Sequence edits in an antibody Fv against a DUF1659 protein

The target was a DUF1659 domain-containing protein from Exiguobacterium, possibly a single domain of it. Its site combined a largely nonpolar helical face with neighboring strands and loops.

Target sequence: MTQAEEIKTSLVVVFERNDKVTPNGDAVLARRRFNGLRSDLEPQVVASIGQAIGKMLAGSYTHTEISRDFALLNA

The binder was an antibody Fv, with its heavy chain (HC) and light chain (LC) each numbered sequentially.

Starting sequences: VH: EVQLVQSGAEVKKPGSSVKVSCKASGYGFTLYIMHWVRQAPGQGLEWIGVILPVFDITKYNQKFKDRATLTVDKSTSTAYMELSSLRSEDTAVYYCARSKIDGGDEYLAVWGQGTLVTVSS VL: DIQMTQSPSSVSASVGDRVTITCKASQSVGNYLAWYQQKPGKSPKLLIYKANNLGSGVPSRFSDSGSGTDFTLTISSLQPEDFATYFCQQNDFSPWTFGGGTKVEIK

Folding the sequences together gives this model.
Amino acid sequence: MTQAEEIKTSLVVVFERNDKVTPNGDAVLARRRFNGLRSDLEPQVVASIGQAIGKMLAGSYTHTEISRDFALLNA
Amino acid sequence: EVQLVQSGAEVKKPGSSVKVSCKASGYGFTLYIMHWVRQAPGQGLEWIGVILPVFDITKYNQKFKDRATLTVDKSTSTAYMELSSLRSEDTAVYYCARSKIDGGDEYLAVWGQGTLVTVSS
Amino acid sequence: DIQMTQSPSSVSASVGDRVTITCKASQSVGNYLAWYQQKPGKSPKLLIYKANNLGSGVPSRFSDSGSGTDFTLTISSLQPEDFATYFCQQNDFSPWTFGGGTKVEIK
């Protein structure tokens, strides 16, 4: 039976770039990934970390994402 | 209980460096932002910078960017602030402080006891 | 840098008085403002964060009003233990900056 085993949790900070717009004038989004996040953190805690990072980075913070990678293994 | 315990007072000569330690206990050290703030005698507070230990992300007040270095040792739950090229105007009490996070905003809820650094010839 | 201007620089008041301290930012900081109390020889203590939230264990006689550029800390009924210096701080723009402080003295 193939099983999915989580091997990595990452925090992703999403922000608007200050130096680009689309042809329609919309903001261009950028993402910055931070690997090695504990998988047992509550989403509120992760969001708070992401927002704090967003205030440290240049640009306009929009939101935080959790990214999870899984290995598909035969058990 | 949450505690921040700082290293002892230092007397330094101009042009030297100082490294102040801040040992944290009673909370998940890597998940909280650590700030460094100083207060010259009889003066107000001045923000030096911040470190997020989980990812070693730092942000500095531009005034200190070339002279201040913030680091952590996750294994001992200890934060460090190093200030180089010391001048007499760097004489101050140096504080570490842990943020109060509310929606990602940073407010200084828990403070160390302070470390007096005196720079004199 | 956002300059934070506090007034008055000092105030003398009697126990039971209403005390107000103002803090003006050189540009809007929204509601990203905190107030700290510092007693002689001690570390600062968080009183109010995000403009209108009391810190842990802070008595309800402390309150804040304002947003944008103009903020006011109010002590509704001054107590002997409120003798201290009070600082505002903005955390909307790096570097995070503090007001110059207001010393509250009990008559």

At the start, the HC loop CDR-H2 lay against target L11, F34, I53 and M56, while CDR-H1, CDR-H3 and CDR-L3 made smaller contacts nearby. All structures and effects on binding were computed rather than measured. Each variant was made from the best design so far, the incumbent, and compared with it.

1. HC F55K replaced a CDR-H2 phenylalanine that rested against target L11, F34 and I53. Introducing it decreased the predicted affinity, and the starting design remained the incumbent. The variant could not be placed reliably on the target, so its contacts were unknown. Putting a charge where an aromatic ring had met nonpolar side chains was probably costly.

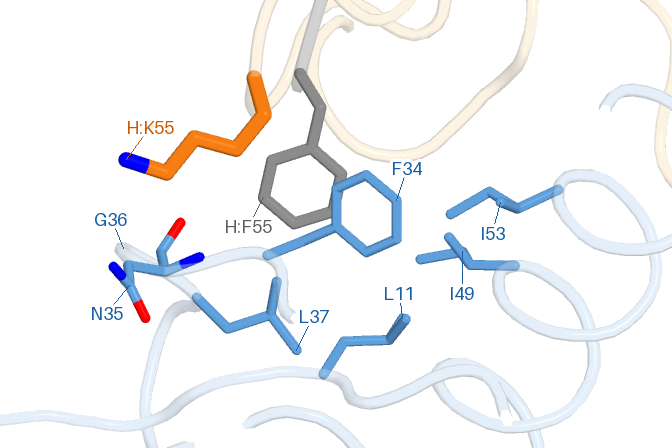
HC F55K is shown near target L11, F34 and I53, with the old side chain gray, the new one orange and target residues blue. Each close-up shows one of several predicted models, with close polar atoms joined by dashes; only those that persist from model to model count as bonds in the text.

2. LC W96Y changed a CDR-L3 tryptophan that had no consistent contact with the target. Engineered into the incumbent, it tightened modelled binding and was carried forward. The tyrosine only grazed target K55, while at target S48 a backbone hydrogen bond from HC D102 replaced a contact from HC I101. Removing the bulky indole may have let the neighboring CDR-H3 settle better.

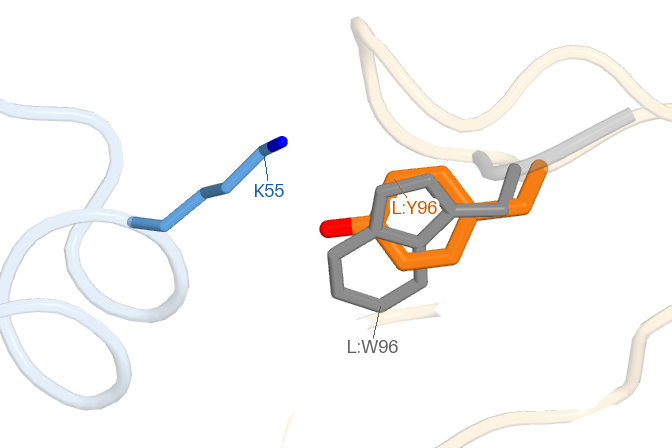
LC W96Y is shown with target K55.

3. HC K59W replaced a CDR-H2 lysine that lay against target M56. The binder bearing it was predicted to engage the target less tightly than the incumbent, so the lysine stayed. No dependable pose emerged to explain the loss, although a rigid indole may have been too large for a space that suited a flexible chain.

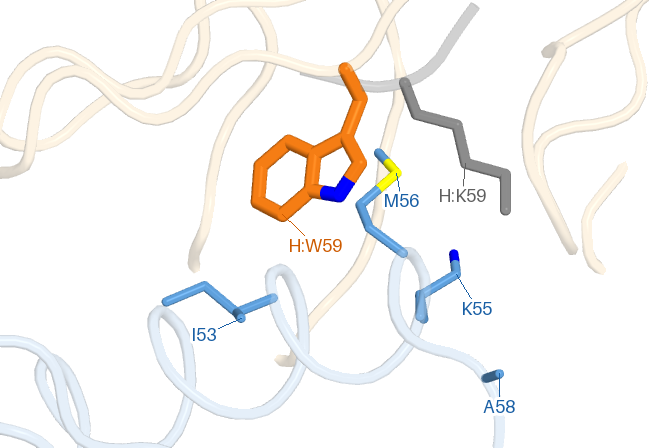
HC K59W is shown with target I53, K55, M56 and A58.

4. HC G103P altered a CDR-H3 glycine that only brushed target S48, I49 and A52. Under this edit, computed affinity moved upward, and the variant became the incumbent. The proline sat against target Q51, A52 and K55. HC F55 also reached target L37, HC I101 reached target I49, and HC D102 exchanged its backbone hydrogen bond to target S48 for another with the same serine. Proline plausibly both stiffened the loop and supplied a compact nonpolar surface against the helix.

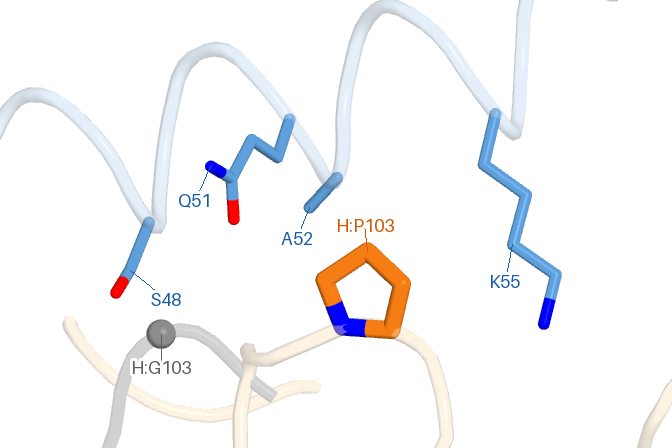
HC G103P is shown with target S48, Q51, A52 and K55, the old binder overlaid on the new pose.

5. HC L31I and HC S99V came together. The CDR-H1 leucine had skimmed target R38, L41, V45 and I49, whereas the CDR-H3 serine had no persistent contact. Introducing the pair decreased predicted affinity, and neither was kept. HC I31 met target L41 and I49, but HC V99 found no steady partner. Despite other new contacts, HC F55 lost target L37, HC I101 lost target I49, and HC D102 lost its hydrogen bond to target S48. The added beta-branching may have shifted the loops, though neither edit could be blamed alone.

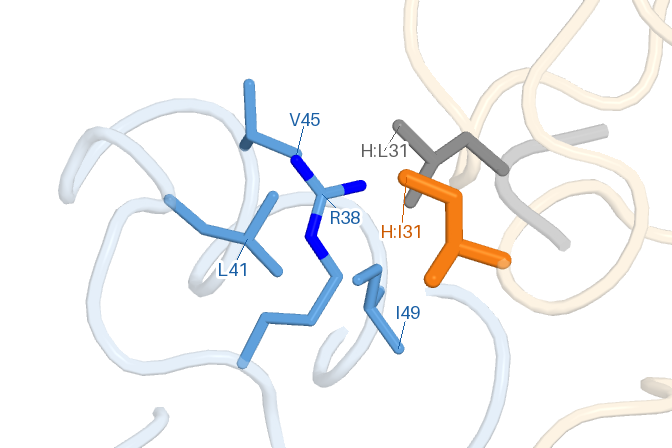
HC L31I is shown with target R38, L41, V45 and I49.

6. HC T30E and HC V54I changed a CDR-H1 threonine with no stable contact and a CDR-H2 valine that just reached target I49. Together they tightened predicted binding, and both were carried forward. HC E30 formed a salt bridge with target R38, and HC I54 settled onto target I49. LC Y96 also closed on target K55, while HC L52 lost target I53. Charge pairing and fuller nonpolar contact were both plausible contributors, but their shares could not be separated.

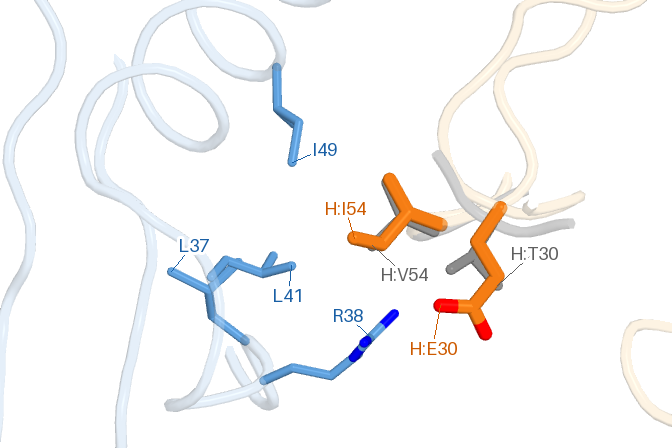
HC T30E and HC V54I are shown with target L37, R38, L41 and I49.

7. HC E30D shortened the acidic side chain paired with target R38. This variant was expected to engage the target about as tightly as the incumbent, which kept its glutamate. Aspartate formed the same salt bridge, suggesting that the flexible arginine could meet a carboxylate at either length.

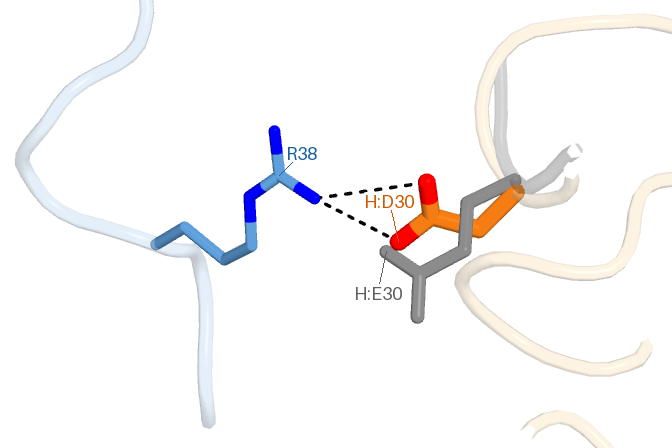
HC E30D is shown with target R38.

8. LC N91H replaced a CDR-L3 asparagine that made a backbone hydrogen bond to target K55. Computed affinity hardly moved, and the edit was set aside. The histidine only grazed that lysine, and LC Y96 lost both its hydrogen bond and its packing there, but LC D92 gained a backbone hydrogen bond to it. The loop apparently had more than one way to accommodate target K55.

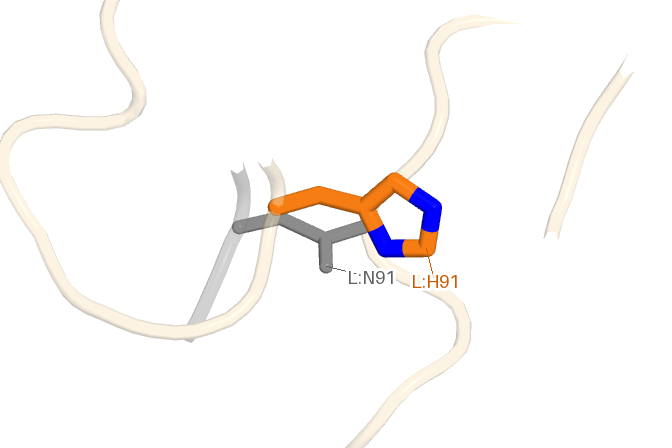
LC N91H is shown, with no target residue close enough to draw.

9. HC P103Y replaced the CDR-H3 proline, which now rested on target Q51. Introducing it lowered predicted affinity, so the proline was retained. The tyrosine made only glancing contact with target S48. Although HC L31 and L52 gained contacts, HC I54 left target I49, HC D102 lost its hydrogen bond to target S48, and HC E106 lost a salt bridge with target K55. Since proline outperformed both glycine and tyrosine, this position seemed to favor a compact residue that constrained the backbone.

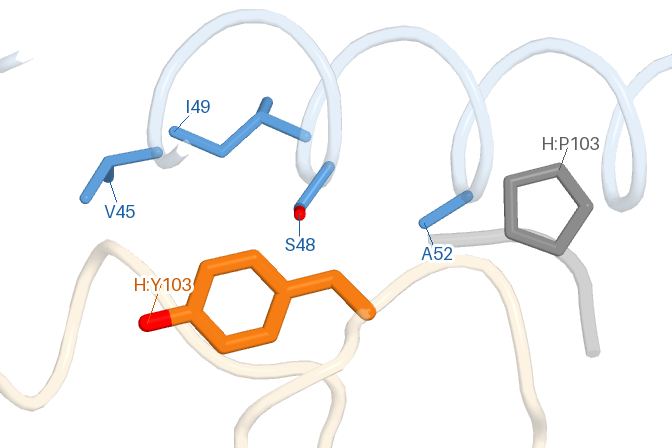
HC P103Y is shown with target V45, S48, I49 and A52, the old binder overlaid on the new pose.

10. LC G30Y added a ring at a CDR-L1 position with no regular target contact. Engineered into the incumbent, it roughly preserved modelled binding and was not adopted. The tyrosine found no lasting partner either, probably because it lay too far from the site.

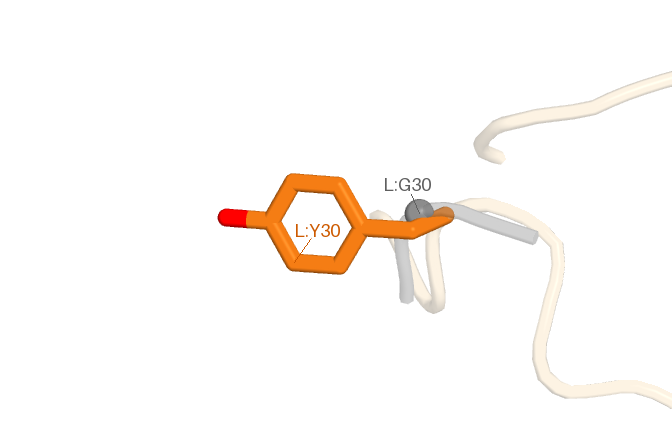
LC G30Y is shown, with no target residue near enough to include.

11. HC I57E put an acid in place of a CDR-H2 isoleucine that touched target F34, I53 and M56. The resulting binder was predicted to engage the target about as tightly as the incumbent, and isoleucine stayed. Glutamate kept the contacts with target F34 and I53, presumably through its methylene groups. LC Y96 lost its packing on target K55, but HC L52 gained target I53 and HC F55 gained target I49, which may have compensated.

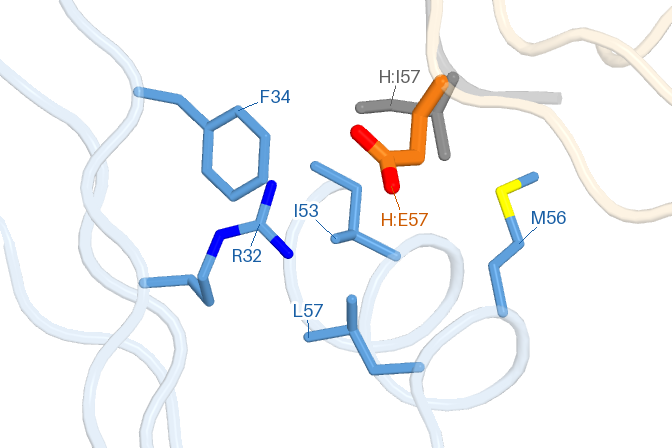
HC I57E is shown with target R32, F34, I53, M56 and L57.

12. LC Y96D removed the tyrosine that lay against target K55 and hydrogen-bonded to it. Under this edit, predicted affinity stayed about level, and the incumbent stood. Aspartate made no consistent contact, but LC F93 came to rest on target K55 and M56. The tyrosine's own contacts thus appeared replaceable, supporting the idea that the earlier gain came from removing tryptophan.

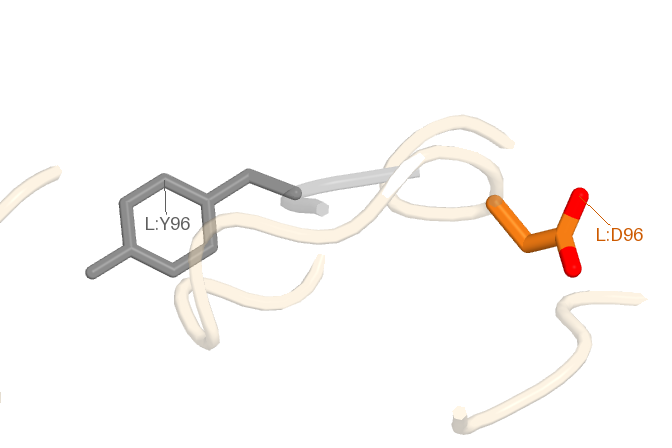
LC Y96D is shown with the old binder overlaid on the new pose and no target residue close enough to draw.

13. HC F55S put a small polar residue in place of the ring spanning target L11, F34, L37 and I53. Introducing it sharply decreased predicted affinity, and it was rejected. Serine retained only target F34, and HC I101 lost target S48. New contacts from HC L31, L52 and I57 did not make up the difference, most likely because serine left much of the hydrophobic patch unfilled.

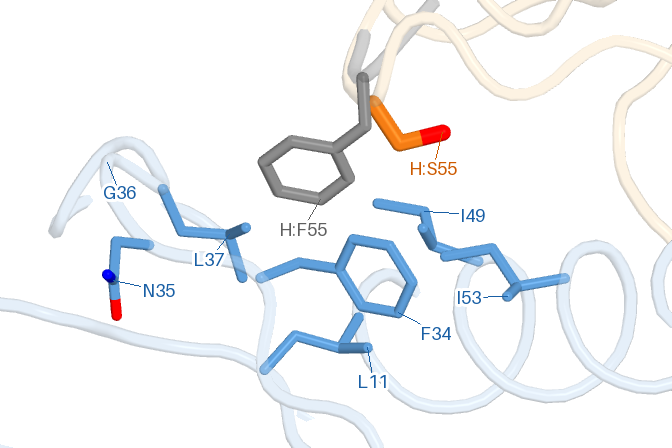
HC F55S is shown with target L11, F34, L37 and I53.

14. HC I101L moved the branch point of a CDR-H3 side chain lying on target S48 and I49. It essentially preserved computed binding and was not carried forward. Leucine kept both contacts and added target A52, while HC F55 lost target I53. This stretch of helix seemed to accept either aliphatic shape.

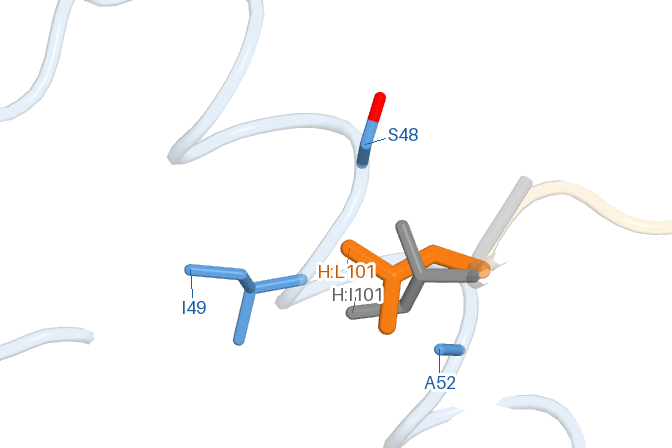
HC I101L is shown with target S48, I49 and A52.

15. HC G28D changed a CDR-H1 glycine that had no steady partner on the target. The binder bearing it was predicted to engage the target more tightly and became the incumbent. Aspartate joined HC E30 in salt-bridging target R38, while HC L31 gained target L41 and HC F55 lost target I53. Arginine can pair with several acidic groups, so the added charge probably helped anchor CDR-H1.

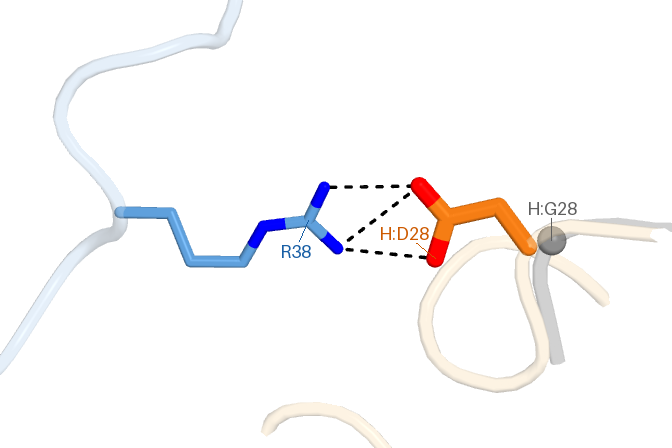
HC G28D is shown with target R38.

16. HC F55R replaced the phenylalanine, now touching target L11, F34 and L37. Under this edit, modelled affinity moved downward, and phenylalanine was retained. Arginine kept target F34 and hydrogen-bonded to the backbone of target N35 and G36, while HC L52 gained target I53. These additions apparently could not repay the lost nonpolar contact with target L11 and L37.

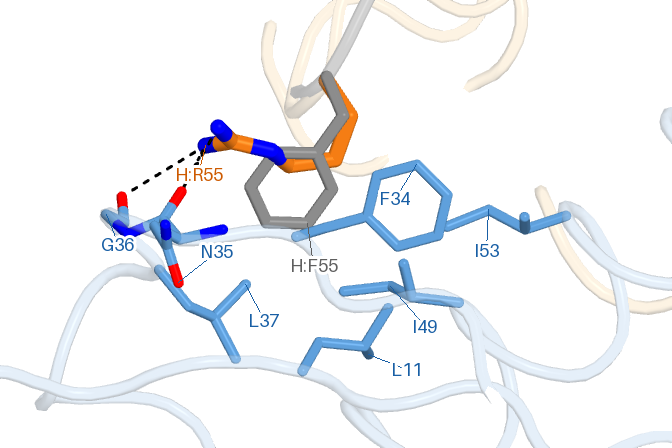
HC F55R is shown with target L11, F34, N35, G36 and L37.

The best design overall was variant 15, carrying HC G28D, T30E, V54I and G103P together with LC W96Y. Its predicted binding was far better than that of the starting design, although its interface was modelled with only moderate confidence.

Final sequences: VH: EVQLVQSGAEVKKPGSSVKVSCKASGYDFELYIMHWVRQAPGQGLEWIGVILPIFDITKYNQKFKDRATLTVDKSTSTAYMELSSLRSEDTAVYYCARSKIDPGDEYLAVWGQGTLVTVSS VL: DIQMTQSPSSVSASVGDRVTITCKASQSVGNYLAWYQQKPGKSPKLLIYKANNLGSGVPSRFSDSGSGTDFTLTISSLQPEDFATYFCQQNDFSPYTFGGGTKVEIK

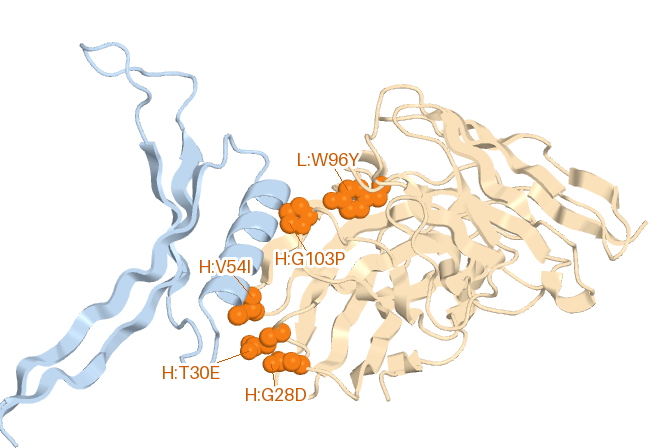
The whole final complex is shown with the target pale blue, the binder pale orange and side chains that differ from the start as orange spheres.

The predictions favored a binder that covered the target's nonpolar surface and paired with the charges beside it. The clearest preference was for a large hydrophobic side chain at HC 55, where phenylalanine covered target L11, F34 and L37. Around it, HC I54 met target I49, and HC I33, L52, I57 and K59 gathered on target M56. Acidic residues at HC 28 and 30 suited target R38, though only the benefit at HC 28 was isolated. Proline was preferred at HC 103, in a loop that presented HC D102 to target S48 and HC E106 to target K55.

There was more latitude at HC 57 and 101 and at LC 30 and 91, and LC 96 accepted tyrosine or aspartate. The predictions argued against small polar or positively charged residues at HC 55, tryptophan at HC 59 or LC 96, tyrosine at HC 103, and the combination of HC L31I with HC S99V.